The target is a DUF2690 domain-containing protein from Actinomycetes.

Target sequence: MRVLAASVATAGLLLLPATSAHAATAQPASTGPCYTSPSQKNCDRQDPIKQGCNADAVTVAGFTVTRPWGKIELRWSNHCKTNWTRFTAAYESTWAVNVERQSPHLQVGEAVEIAAGGQHYTDMVYAPGPAQACANDVNSDNGACTGYTK

Starting binder sequence: MVEIIKIKWFDEDDKMLIYFTTKDGDNYRHYVYDVNTKTLSELSAFNEDGGEPAAAEVVSDSELLELLESLLARILRRRR

Co-folded model of the target and the binder:
Amino acid sequence: MRVLAASVATAGLLLLPATSAHAATAQPASTGPCYTSPSQKNCDRQDPIKQGCNADAVTVAGFTVTRPWGKIELRWSNHCKTNWTRFTAAYESTWAVNVERQSPHLQVGEAVEIAAGGQHYTDMVYAPGPAQACANDVNSDNGACTGYTK
Amino acid sequence: MVEIIKIKWFDEDDKMLIYFTTKDGDNYRHYVYDVNTKTLSELSAFNEDGGEPAAAEVVSDSELLELLESLLARILRRRR
């Protein structure tokens, strides 16, 4: 038995389960070479939304750092085999946000102004192996990393 | 007065490249700095008012690198 997404049967509230219930409906398809053929060459330093990797993205369990100044999440796309960092700032500052693959080593980051309550996500690293997410305020001592996944 | 307004980097085993943008009034310049070879290269320039970009004599390369390196010290602080 199979439930197909996008079936509309009622005139009232349209609640439509998708085949990938939360990804396909919320993220209209935009894909690139990374999504089509995941690899370091196709995925490294690429935008996870433009490549289509955010469609199945999850925050890796146990790899969120929550502090009074912000929240650091290591994001993962199983389809693309990529990681990136999502950071939520509690206050406005210039924040350095990065994702790092352990082997072969690659760190990709940005320094960016983020308003209080704002989020920023980095470009990806292709990382079927260990990766970590980091952020720090360039104007204070506030900063942390998740530590590497296994 | 020259500001660095955008910094993006990647750092891999043999190469660390820093892409940054300077703003001086309406003049914008995009650079890449190779940390390992200590090579600064201008990639492009743009003037917001539609005129030709000014020549790259607003600040010296050494002054620009001092600004960049002071920012990088703060950006890379607390990595651990």

Every structure and binding effect described here was predicted by computation, not measured.

The first variant carried the binder substitutions I7V and R78H and was predicted to bind more tightly than the starting design. On the binder's first strand, V7 kept the backbone hydrogen bond to target A111 and added packing against that residue. In the C-terminal tail, H78 gave up arginine's hydrogen bond to the backbone of target D141 and lay against target N136 and G143. Either new contact may have helped. This variant became the parent, the design on which further substitutions were made.

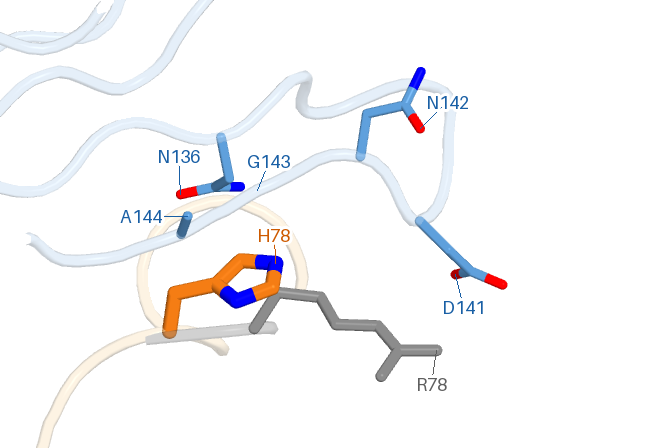
R78H near target N136, D141 and G143, with the old side chain in gray, the new one in orange and target residues in blue. Dashes in these pictures mark polar contacts in a single prediction; the description keeps to bonds found in a majority of the models.

With E12Q and I75W, predicted binding was weaker, and the parent was retained. Strand residue Q12 rested on target L106 as glutamate had. In the binder's helix, I75 had fitted against target A96 and A111, whereas tryptophan contacted A111 and V138. The binder shifted and its tail gained contacts, but the large indole ring may have suited the alanine patch poorly.

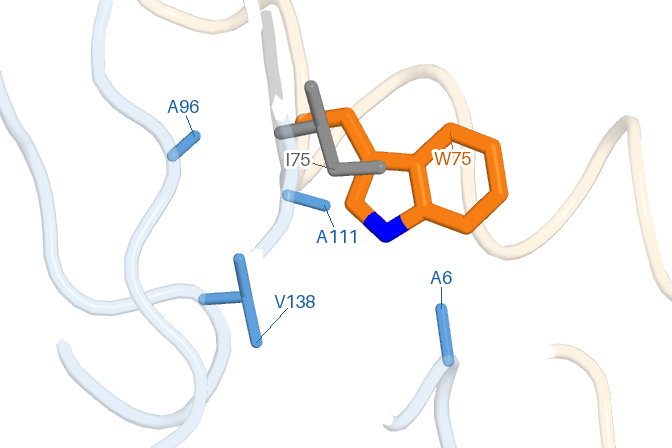
I75W near target A96, A111 and V138, with the old binder superposed on the new pose.

The loop substitutions D13E and R80N left the modelled interface essentially unchanged and were not kept. Binder residue 13 only grazed target H105 with either acidic side chain, and residue 80 had no stable target contact before or after. Neither had much of an interaction to lose.

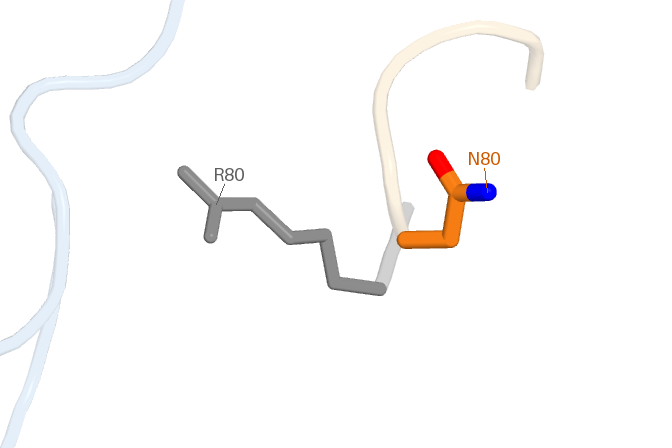
R80N, with the old binder superposed on the new pose and no target residue near enough to draw.

A variant combining D11F and H78Y was predicted to bind about as well as the parent, which stayed in place. Binder residue 11 bonded to target Q107 through its backbone, an interaction that phenylalanine preserved. Y78 kept histidine's contacts, reached target N142 and hydrogen-bonded to the backbone of target D141, while binder R77 formed a salt bridge with D141. These additions brought no net benefit.

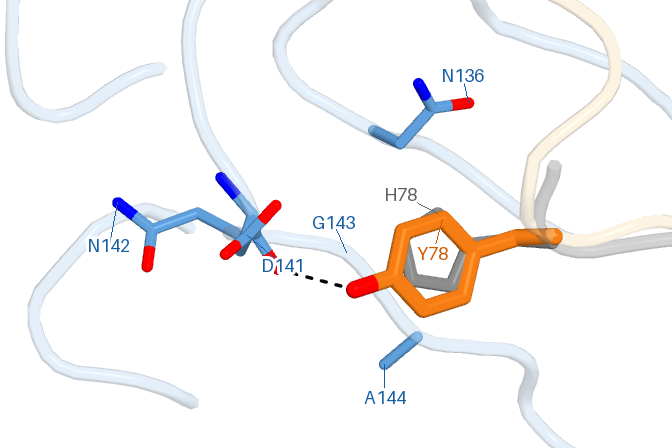
H78Y beside target N136, D141, N142 and G143.

When V7I was paired with R74K, the modelled interface deteriorated, so both were discarded. Restoring isoleucine preserved the backbone bond to target A111 but removed the packing on it. In the helix, K74 still lay against target V138 but lacked arginine's hydrogen bond to its backbone. Lysine is shorter and offers fewer hydrogen-bond donors, although the loss could have arisen at either position.

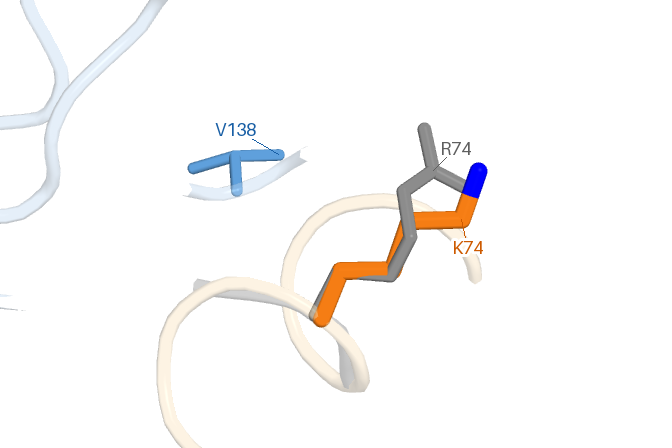
R74K beside target V138, with the old binder superposed on the new pose.

The variant bearing D13L and R74E was predicted to bind far more weakly and was dropped. It could not be placed reliably on the target, so its contacts were unknown. In the parent, D13 had only brushed target H105, whereas R74 had packed and hydrogen-bonded at target V138. Introducing a negative charge near target D137 and D141 was the more plausible cause, though it was not tested alone.

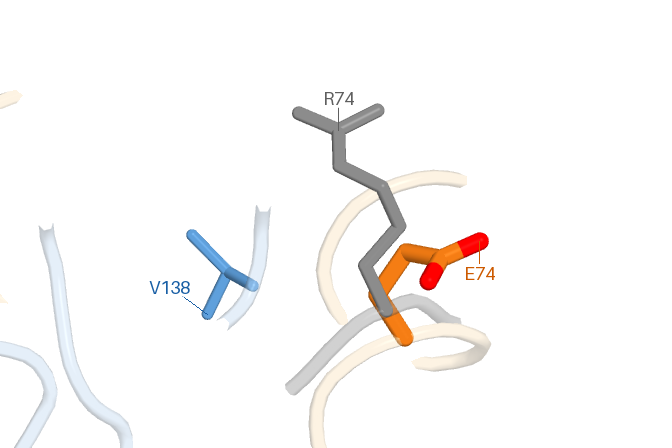
R74E near target V138, with the variant superposed on the earlier design's pose.

W9S together with E48Y also caused a large deterioration in the modelled interface, leaving no dependable pose and no reason to replace the parent. Binder W9 had covered target G109, E110 and A111, hydrogen-bonded to target Q107 and paired with the G109 backbone. Glycine leaves a strand surface open for a broad ring, which serine cannot replace. Since loop residue E48 had scarcely reached target D123, removal of the tryptophan probably mattered more.

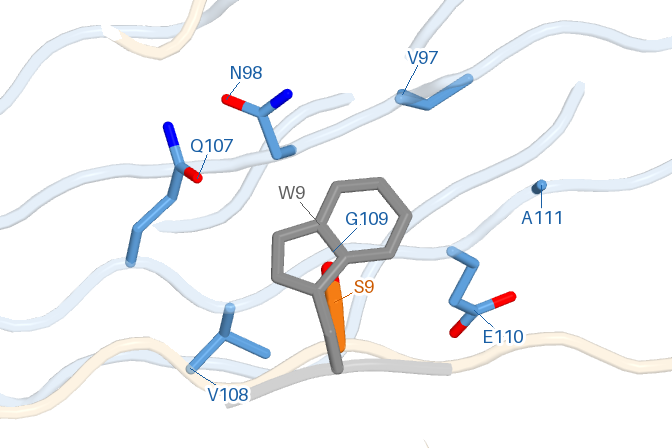
W9S among target N98, Q107, G109, E110 and A111.

Introducing K8V and R77I weakened predicted binding, and neither was carried forward. Strand residue V8 still packed on target E110 but could not reproduce lysine's salt bridge to target D123. In the tail, I77 exchanged a hydrogen bond to the backbone of target S140 for packing on target N136. The binder shifted and its R74 engaged target S140 and D141, apparently without making up for the two lost positive side chains.

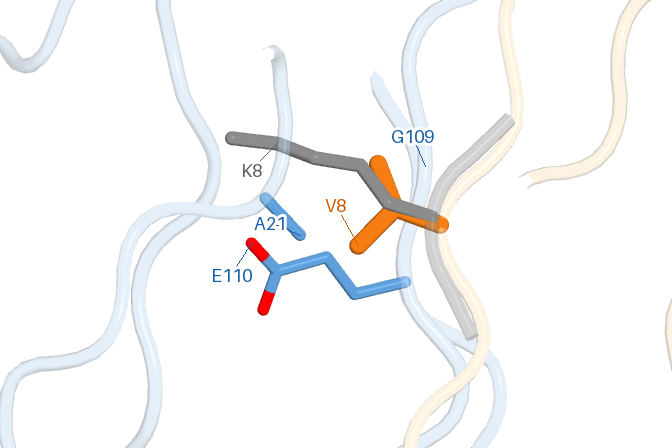
K8V near target G109 and E110, with the old binder superposed on the new pose.

G50D and H78R made no appreciable difference to predicted binding, and the parent stood. Binder loop residue 50 lost its backbone hydrogen bond to target R45, and R78 only skimmed target N136, where histidine had packed. Meanwhile, binder D13 gained a backbone bond to target H105. Either this offset the losses or the lost contacts had contributed little.

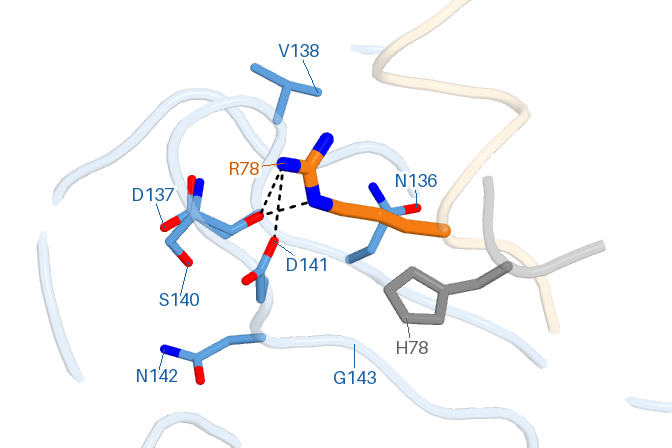
H78R near target N136, D141 and G143.

The modelled interface deteriorated with K8I and R80Y, which were set aside. Like valine, I8 kept the packing on target E110 but lost the salt bridge to target D123, and binder V7 and W9 both lost their packing on target A111. Y80 made only glancing contacts, while binder R77 gained a salt bridge to target D141. Two unfavorable variants with hydrophobic residues at position 8 suggested that lysine's charge was useful there.

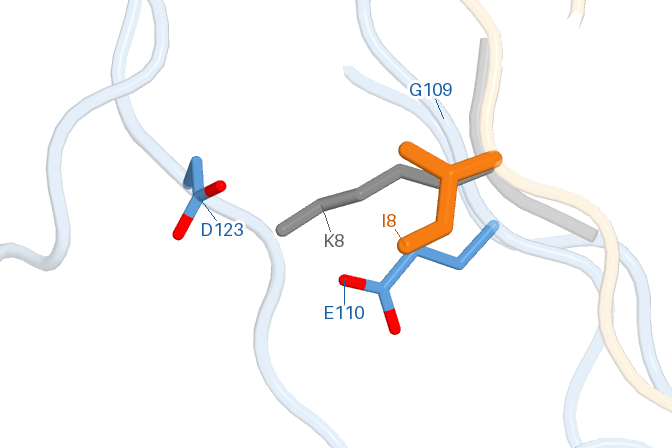
K8I near target G109, E110 and D123.

A variant with the adjacent strand substitutions F10D and D11Y was predicted to bind more weakly and was not adopted. F10 had packed on target R45 and V108. Aspartate lost V108 but formed a salt bridge with R45, as did binder E12. Y11 kept the backbone bond to target Q107 and added packing on target H105. The new charge pairs may not have repaid the lost nonpolar contact, or the tyrosine may have carried its own cost.

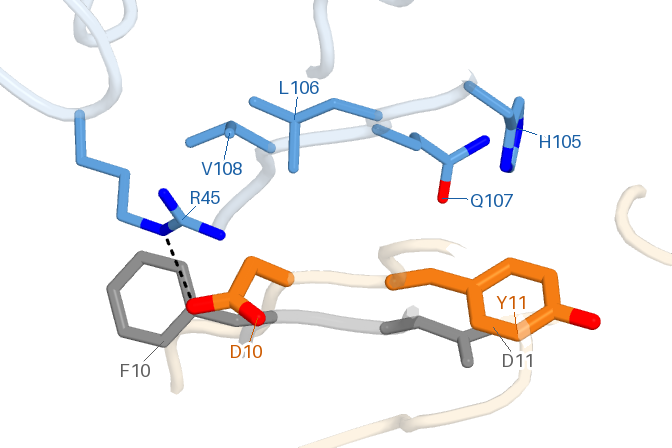
F10D and D11Y near target R45, H105, Q107 and V108, with the old binder superposed on the new pose.

Predicted binding also weakened with F10Y and I75F, leaving the parent as it was. Y10 preserved phenylalanine's contacts with target R45 and V108. F75, like tryptophan before it, contacted target A111 and V138 instead of A96 and A111, and binder V7 lost its packing on A111. This repeated pattern suggested that an aromatic ring at position 75 fitted the alanine patch less well than isoleucine.

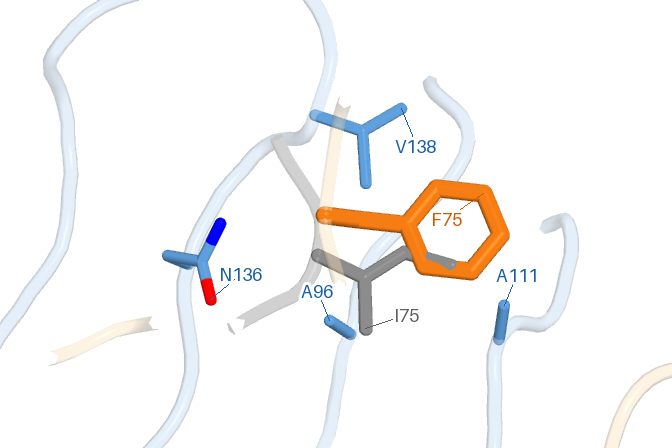
I75F among target A96, A111, N136 and V138.

The tail substitutions R77K and R79P had little effect on the modelled interface and were not retained. K77 maintained the hydrogen bond to the backbone of target S140, so either basic side chain could serve. P79 lost arginine's packing on target Q107, and binder V7 lost its packing on target A111, suggesting that neither contact was essential.

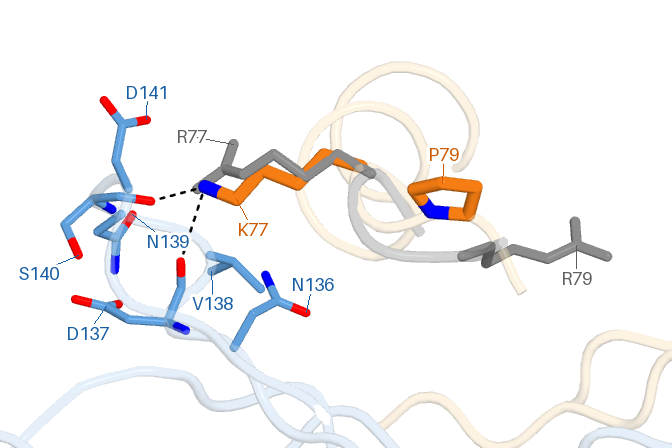
R77K and R79P with target V138, S140 and D141, and the old binder superposed on the new pose.

Combining K8E with I75L gave a variant predicted to bind much more weakly, with no reliable pose, and it was abandoned. Glutamate put a negative charge where lysine had met the acidic target residues E110 and D123, making repulsion likely. Leucine, which branches farther from the backbone than isoleucine, may also have disturbed the fit against target A96 and A111.

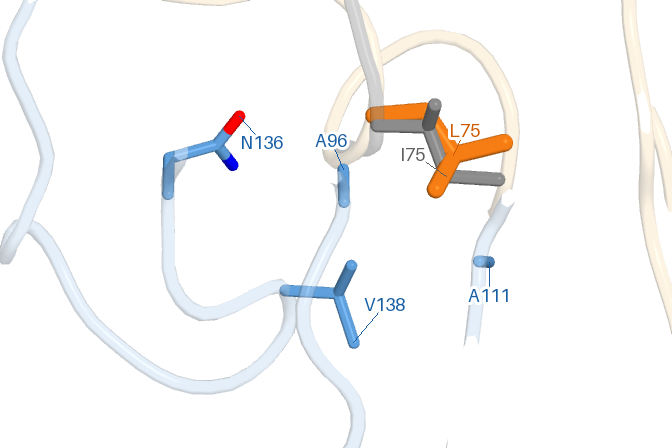
I75L near target A96, A111 and V138.

With F10E and F46P, the modelled interface improved, and this variant became the parent. E10 lost the contact with target V108 but packed on target R45 and formed a salt bridge to it. Binder E12 also paired with R45, and D13 gained a backbone bond to target H105, although binder D49 approached the like-charged target D47. Loop residue 46 had no stable target contact before or after. Because aspartate at position 10 had made the same salt bridge in an unfavorable variant, charge pairing alone did not explain the gain. Glutamate's longer reach or a loop stiffened by proline may have contributed.

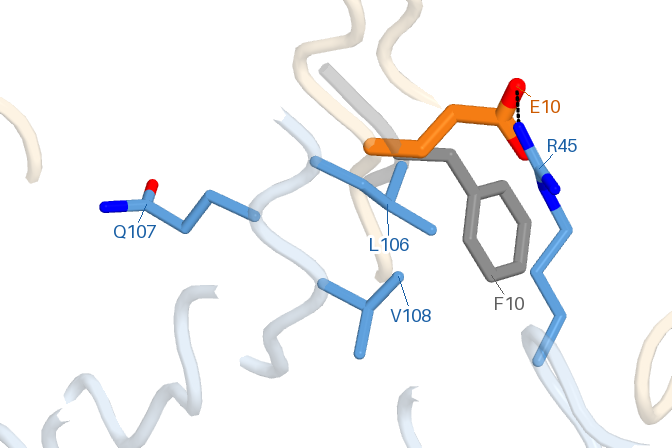
F10E near target R45, L106 and V108.

R74E and I75L, now combined in the helix, were predicted to weaken binding and were rejected. E74 packed on target V138 as arginine did in this parent, but L75 only grazed target A96, A111 and V138. Contacts around target H105 also rearranged. Looser packing and the reversed charge were both plausible causes. The loss was smaller than when either substitution had appeared earlier, so their former partners or the different parent probably mattered too.

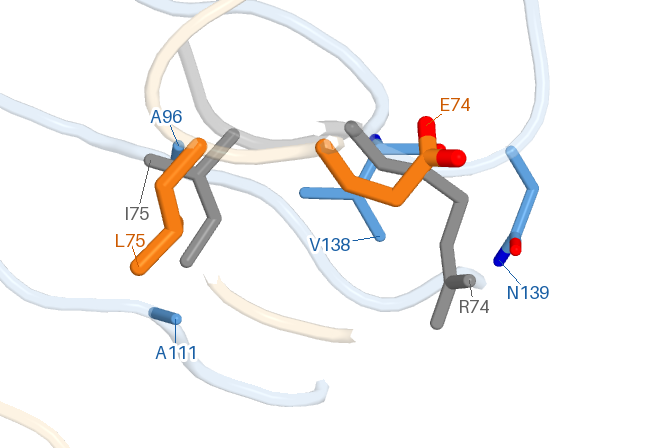
I75L and R74E near target A96, A111, V138 and N139.

The variant carrying N47Y and S70D was predicted to bind more tightly and replaced the parent. Loop residue Y47 just reached target R45, where asparagine had made no stable contact, and helix residue 70 had no lasting target contact in either form. Binder D49 newly packed against target D123, despite their like charges. These contacts did not explain the improvement.

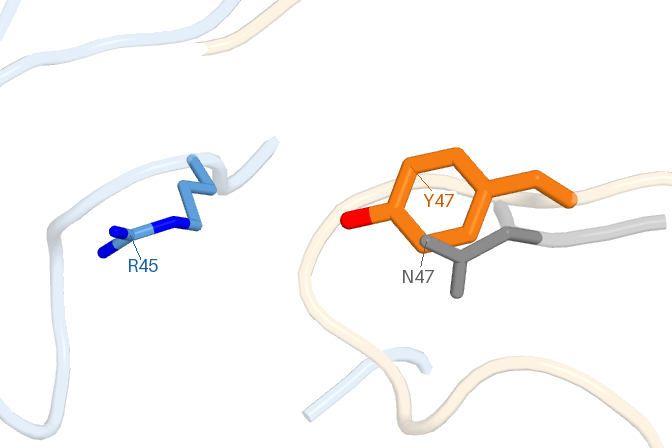
N47Y near target R45.

For D11N with H78R, predicted binding was about the same, and the parent was kept. N11 preserved the packing on target H105 and the backbone bond to target Q107. R78 contacted target C145 instead of N136 and G143, while binder W9 lost packing on target A111 and R79 lost a hydrogen bond to Q107. Arginine had now returned twice without a net penalty, arguing against a special requirement for histidine at position 78.

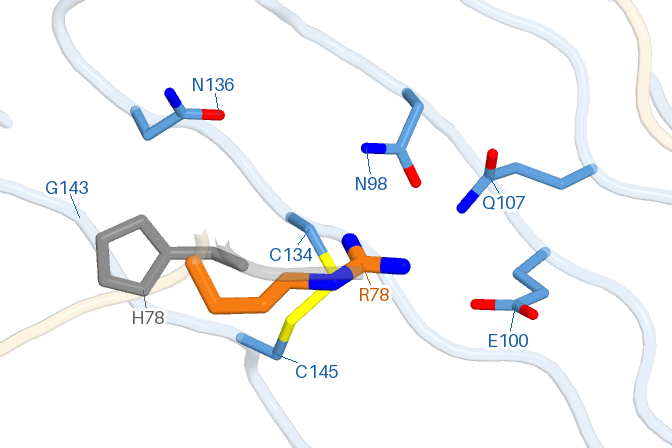
H78R near target N136, G143 and C145.

The best design overall was therefore the variant that added N47Y and S70D to the earlier I7V, R78H, F10E and F46P. It had a confidently modelled interface and was predicted to bind far more tightly than the starting design.

Final binder sequence: MVEIIKVKWEDEDDKMLIYFTTKDGDNYRHYVYDVNTKTLSELSAPYEDGGEPAAAEVVSDSELLELLEDLLARILRHRR

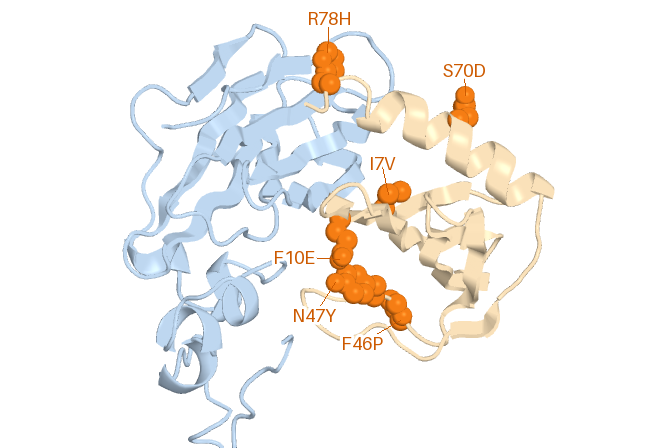
The final complex, with the target in pale blue, the binder in pale orange and side chains that differ from the start as orange spheres.

Although substitutions were always made in pairs, the predictions taken together favored a binder strand that paired through the backbones of residues 7, 9, 11 and 13 with target A111, G109, Q107 and H105. Along it, they favored valine at 7, lysine at 8 facing target E110 and D123, tryptophan at 9 covering target G109, and glutamates at 10 and 12 beside target R45. In the helix, they favored isoleucine at 75 against target A96 and A111 and arginine at 74 against target V138, followed by a basic residue at 77 near target S140 and D141. P46, Y47 and D70 accompanied predicted gains without a clear direct role, while positions 11 and 78 to 80 appeared tolerant. The changes to avoid, on these predictions, were removing or reversing the positive charge at 8, shrinking W9, replacing R74 with lysine or glutamate, and putting leucine or an aromatic ring at 75.